# A nanobody against an electron transfer flavoprotein domain protein

The target is an electron transfer flavoprotein alpha/beta-subunit N-terminal domain-containing protein.

Target sequence: MELIALLTSNKQTWSQVSGLIKEGEWDNIIVLGTDEAKSFTAEKNFEFIKTDFDQRLVDLKQELQEKLKGKIKGTEVALTIASGNGKEHMALISAILSQPAGIRFTALTKDGIVFL

Starting nanobody: EVQLVESGGGLVQPGGSLTLSCAASGSTFSLYAMAWYRQAPGKKRELVAGIAKSGDSYYMDSVKGRFTISRDNAKNSVYLQMNSLRAEDTAVYYCAANKETEDDSYIRKLYWGQGTLVTVSS

In silico complex, binder last:
């Protein structure tokens, strides 16, 4: 299962995403982030894709759809909403569901990773 | 390819302080984001703190307010100042680096040091 995560300028949420990457068993990891998120680090290798989150919802969804084209190899991806806002999540979810792929929401809790 | 060497680990009592250093060579240090990771016995390696090439920093919640990451580009070095040390801070501490590229899409790979042991025990 692949993991897709957003990283924005709100660095308070970066440790949660780093923890999810550390604790999970991911076949591949895709991080969609701002230019500032190029400094983000996690213990496992991941693909970083620069994203302009300061766009209208429809334009952001279109960018995400194009940048994710051919990058989802399985039938289902794990998605965290620990980082990002409502517009960003709506755009990303819409972009993923425009492909033959499902979503499993995931979070890191004190008891480990949960799938919702 | 960047090469990283940590130093400054040792035995310290609870409540004590220690400064870790990491020296970089073999590449242009100012282009790299730097981080400290730690691995306690029987646990996965975890991020402690990171610092961008710009100097902006971030911390895991358990060390915020106690640890300070800093960099000195003239000395090709990154530091971790550890204050108010606790037994749970006992670990091998690793320096890590990733190049901040101008590319829009890339595979992010960390370069690792060999680690330095920190033991917090009375």

The site includes target helices bearing Lys11, Trp14, Lys22, Lys38 and Ser39, a loop from Phe40 to Asn45, and a strand from Phe46 to Lys50. The nanobody's CDR3 runs along the strand, its CDR2 meets target Lys11 and Trp14, and its framework covers the loop. Numbering is sequential along each chain.

All structures and effects on binding here come from computation, not experiment. Each candidate is made from the reference, the best design so far, and compared with it.

## CDR2 and the strand-facing tyrosine

S57P replaces a CDR2 serine that only grazes target Lys11. The candidate is predicted to bind far more tightly and becomes the reference. The proline backbone hydrogen-bonds to Lys11, and neighboring binder Tyr58 gains contacts with target Ser39 and Phe40. Proline restricts the backbone and may hold CDR2 in a shape that suits the site.

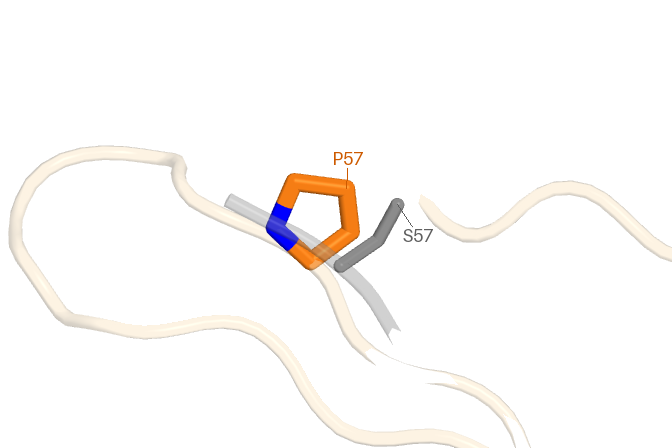
S57P is shown with the old side chain gray and the new one orange; target residues, blue in other close-ups, are too distant to draw. In every panel, a dashed line is a polar contact in that particular model; the discussion ignores those that don't recur across predictions.

D56S and Y106N replace an aspartate that forms a salt bridge with target Lys11 and a CDR3 tyrosine that rests on target Phe48 and pairs with its backbone. Predicted binding is far weaker. No reliable bound arrangement emerges, and the lost charge, the lost ring or both could be responsible.

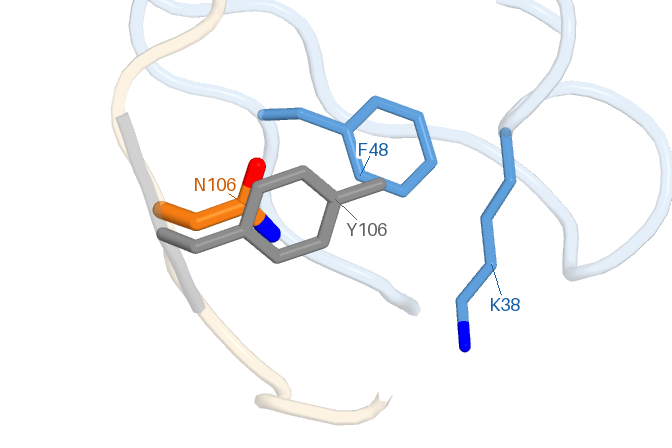
Y106N is shown with target Lys38 and Phe48.

## CDR3 along the target strand

R108W changes an arginine that lies against target Lys38 and Phe46 and hydrogen-bonds to their backbones and that of Phe40. This candidate is predicted to bind more weakly. Tryptophan keeps the Phe46 contacts and adds target Thr41 and Ala42, but binder Tyr37 loses its hydrogen bonds to those two residues. The bulky ring probably crowds the loop.

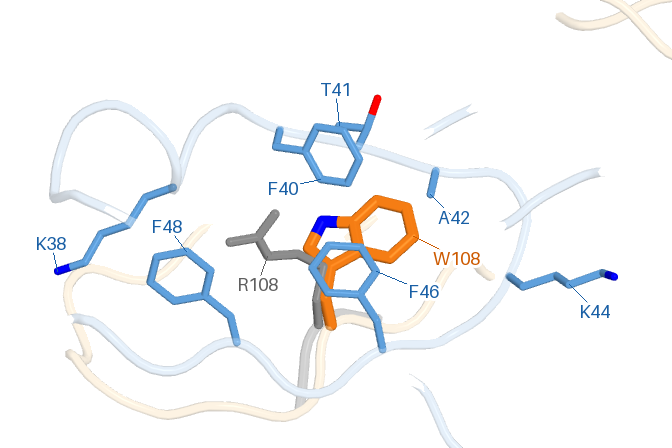
R108W is shown with target Lys38, Phe40, Thr41, Ala42 and Phe46.

S105T adds a methyl group to a serine that hydrogen-bonds to target Glu47. Predicted binding is essentially unchanged, and serine stays. Threonine leans against Glu47 instead, which suggests that the hydrogen bond is replaceable.

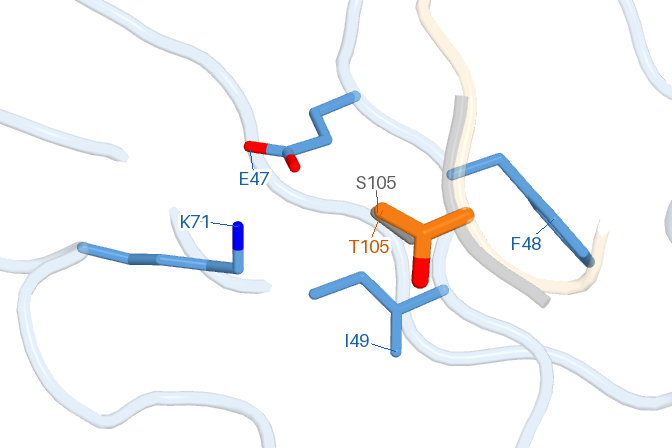
S105T is shown with target Glu47, Phe48, Ile49 and Lys71.

S105R puts a long, positive side chain in place of the same Glu47-bound serine. The model predicts weaker binding. Arginine forms a salt bridge with target Glu47 and reaches Ile49 and the Lys67 backbone, but it also approaches target Lys71. Repulsion there, together with lost packing by binder Tyr58, may outweigh the gains.

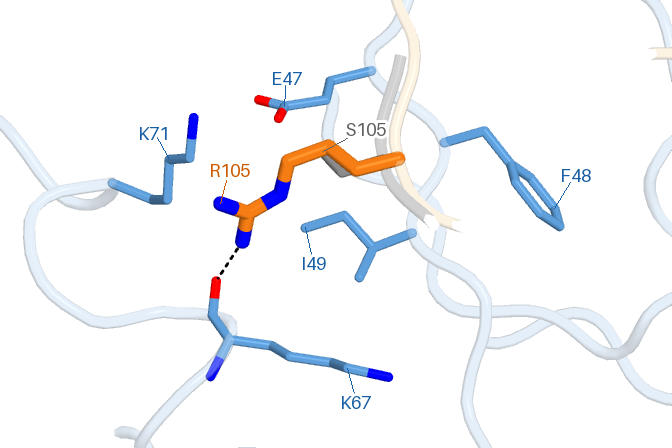
S105R is shown with target Glu47, Ile49, Lys67 and Lys71.

## Around target Thr41

Y58H replaces a CDR2 tyrosine that nestles against target Lys11, Trp14, Ser39 and Phe40 and hydrogen-bonds to the Ser39 and Thr41 backbones. The candidate is predicted to bind much more weakly. It cannot be placed confidently on the target, perhaps because histidine is too short to supply both the packing and the hydrogen bonds.

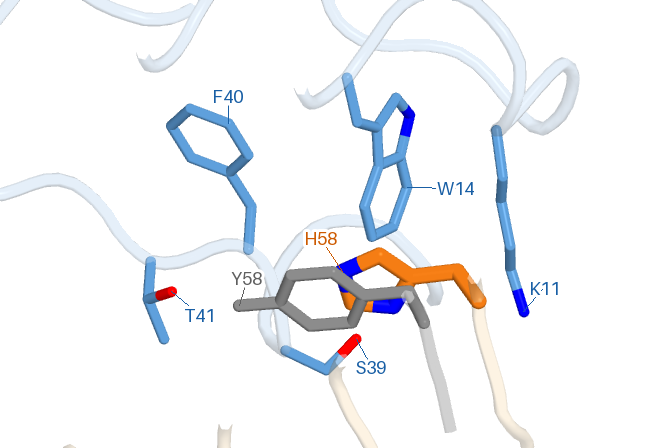
Y58H is shown with target Lys11, Trp14, Ser39, Phe40 and Thr41.

Y58R and L110Y change that tyrosine together with a CDR3 leucine that rests on target Thr41. Far weaker binding is predicted. With no dependable model of the complex, and two mutations at once, the loss cannot be assigned to either.

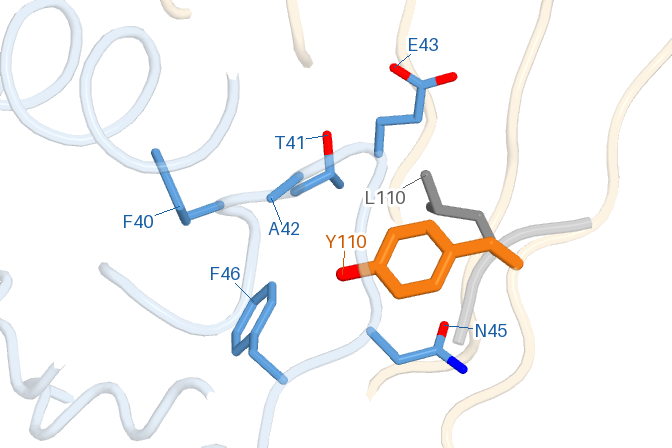
L110Y is laid onto the reference pose, with target Phe40, Thr41, Ala42, Glu43, Asn45 and Phe46.

R108N shortens the arginine that contacts target Lys38, Phe40 and Phe46. The candidate is predicted to bind more tightly, so R108N joins S57P in the reference. Asparagine retains the packing and backbone pairing with Phe46, while binder Tyr37 gains a hydrogen bond to the target Thr41 backbone. A smaller, neutral side chain may let the framework settle against the loop.

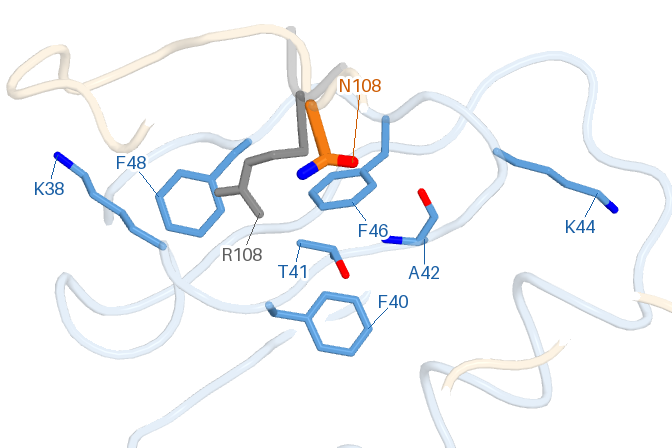
R108N is shown with target Lys38, Phe40, Thr41 and Phe46.

A35L enlarges a CDR1 alanine in marginal contact with target Thr41. Binding is predicted to weaken. Leucine makes no better contact, and binder Tyr37 loses its hydrogen bonds to Thr41, so the added bulk seems to disturb a neighbor.

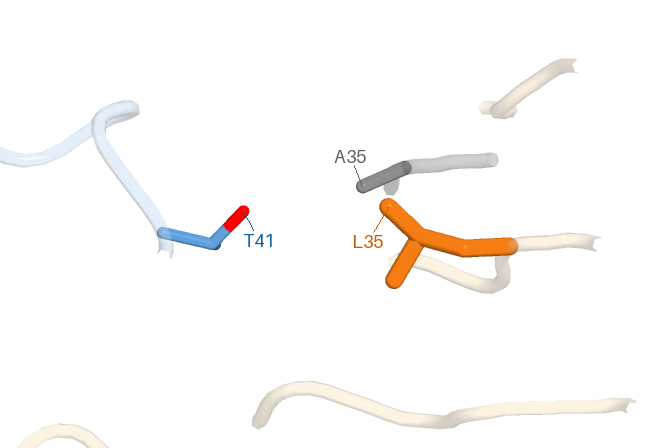
A35L is shown with target Thr41.

## The CDR tyrosines and the CDR3 flanks

Y58R and D104S alter the tyrosine lying on target Trp14, Ser39 and Phe40 and an aspartate that touches target Lys50 and pairs with its backbone. The pair is predicted to bind far more weakly. Binder Ser104 keeps the backbone bond, but Arg58 merely brushes target Trp14, and binder Tyr37 loses bonds to the loop. Removing the tyrosine is the likelier cause given Y58H, although this candidate does not isolate it.

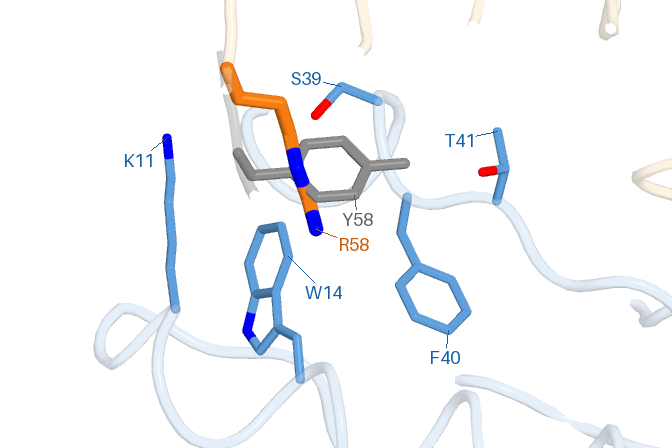
Y58R is shown with target Lys11, Trp14, Ser39, Phe40 and Thr41.

Y106N and L110W replace the tyrosine against target Lys38 and Phe48 and the leucine on target Thr41. Predicted binding falls steeply. No trustworthy complex results, as with the earlier pair containing Y106N, but neither candidate separates that mutation from its partner.

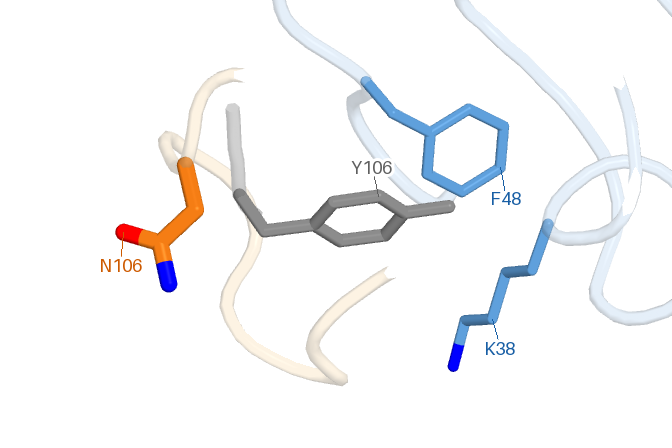
Y106N is shown with target Lys38 and Phe48.

N98G removes a CDR3 side chain that only skims target Lys38 and Thr41. The candidate is predicted to bind about as tightly as the reference, which is retained. Glycine makes no lasting target contact, while binder Glu100 comes to rest on target Lys38. The asparagine apparently contributes little.

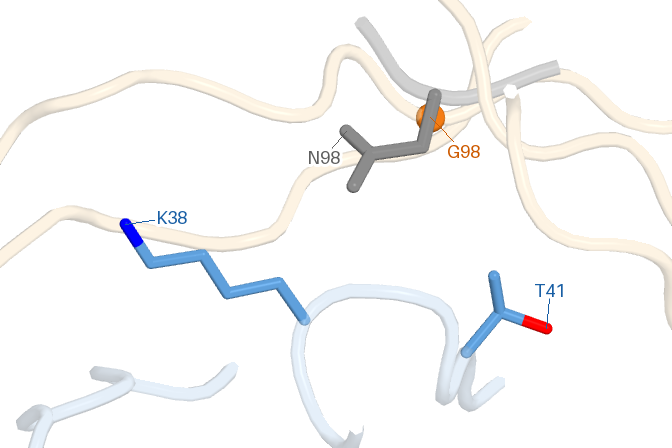
N98G is shown with target Lys38 and Thr41.

## CDR3 at the target loop

L110H puts a polar ring in place of the leucine on target Thr41. The computed binding is much weaker. Histidine touches target Ala42 through Asn45 and hydrogen-bonds to the loop backbone, but binder Tyr37 loses its hold on target Ala42 and Glu43. The new contacts appear to displace more valuable ones.

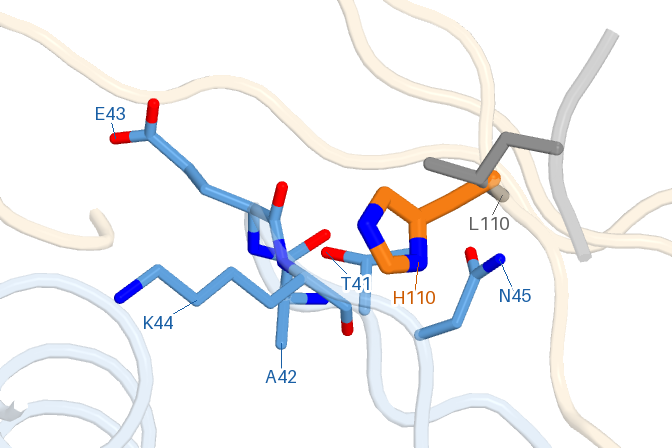
L110H is shown with target Thr41, Ala42, Glu43, Lys44 and Asn45.

E102D and N108Q shorten a glutamate that scarcely reaches target Lys38 and lengthen the asparagine on target Phe46. This candidate is predicted to bind more tightly, and both mutations enter the reference. Binder Asp102 remains peripheral. Binder Gln108 keeps the Phe46 contacts, meets target Thr41 and hydrogen-bonds to the target Ala42 and Lys44 backbones, while binder Ser105 gains a bond to the target Phe48 backbone. Glutamine's reach is a plausible explanation, but neither mutation is tested alone.

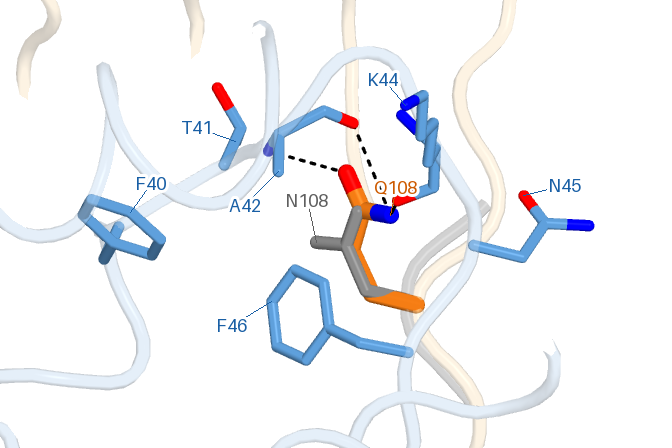
N108Q is shown with target Thr41, Ala42, Lys44 and Phe46.

## CDR2 at the target helices

Y58T substitutes a short hydroxyl-bearing side chain for the tyrosine spanning target Trp14 and Ser39 through Thr41. The prediction is far weaker binding. Threonine holds no steady contact with the target, and binder Ala33 and Tyr37 also lose contacts. A hydroxyl seems insufficient without the ring that positions it.

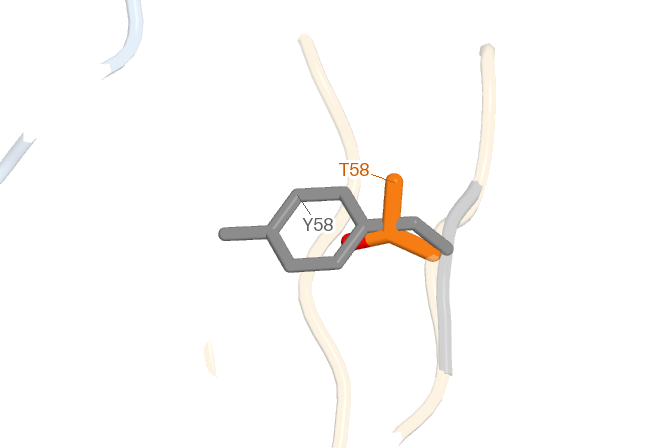
Y58T is shown with the reference binder laid onto the candidate's pose and no target residue near enough to draw.

D56E lengthens the aspartate that pairs with target Lys11 and sits near the like charge of target Glu36. Predicted binding holds level, and the mutation is not kept. Glutamate preserves the salt bridge and no longer lies close to Glu36, suggesting that this repulsion costs little.

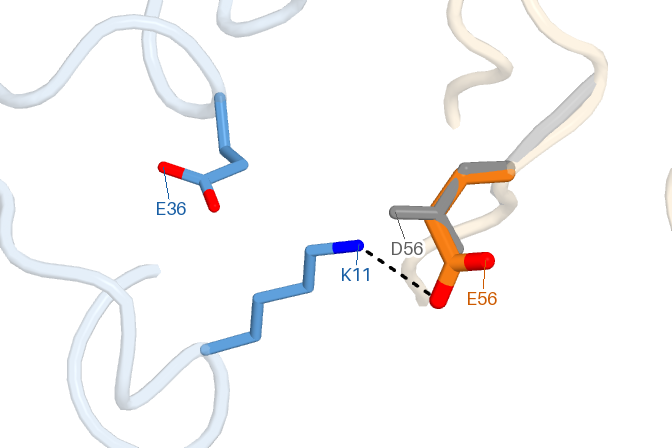
D56E is shown with target Lys11 and Glu36.

## The whole interface

The best design carries S57P, E102D and glutamine in place of the original Arg108. It is predicted to bind far more tightly than the starting nanobody, and its interface is modelled with confidence.

Final nanobody: EVQLVESGGGLVQPGGSLTLSCAASGSTFSLYAMAWYRQAPGKKRELVAGIAKSGDPYYMDSVKGRFTISRDNAKNSVYLQMNSLRAEDTAVYYCAANKETDDDSYIQKLYWGQGTLVTVSS

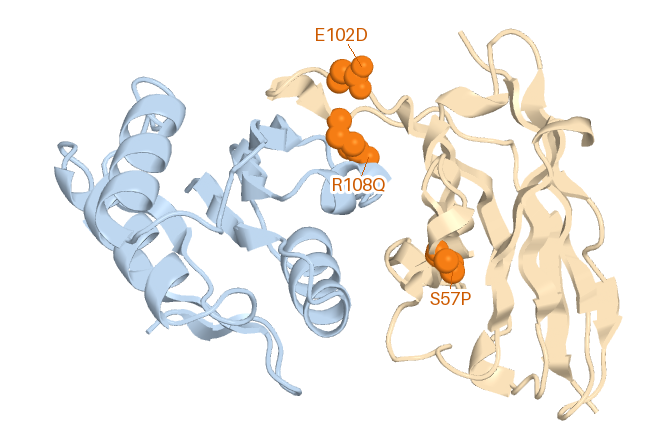
The final complex is shown with the target pale blue, the binder pale orange and side chains that differ from the start as orange spheres.

The predictions favor a binder that grips the target helices, loop and strand together. In CDR2, they favor proline at 57 beside tyrosine at 58, whose ring covers target Trp14 while its hydroxyl reaches the target backbone. Every candidate lacking that tyrosine is predicted to bind far more weakly. Either acidic residue at binder position 56 serves target Lys11.

Binder positions 104, 106 and 108 pair with the target strand through their backbones. A neutral amide is favored at 108, and serine or threonine at 105. Tyrosine at 106 is worth keeping, though the evidence comes only from paired mutations.

At the target loop, the predictions favor preserving the hydrogen bonds of binder Tyr37, with a small residue at 35 and leucine at 110. They argue against leucine at 35, tryptophan at 108 and histidine at 110, all of which disturb those bonds, and against arginine at 105, near target Lys71.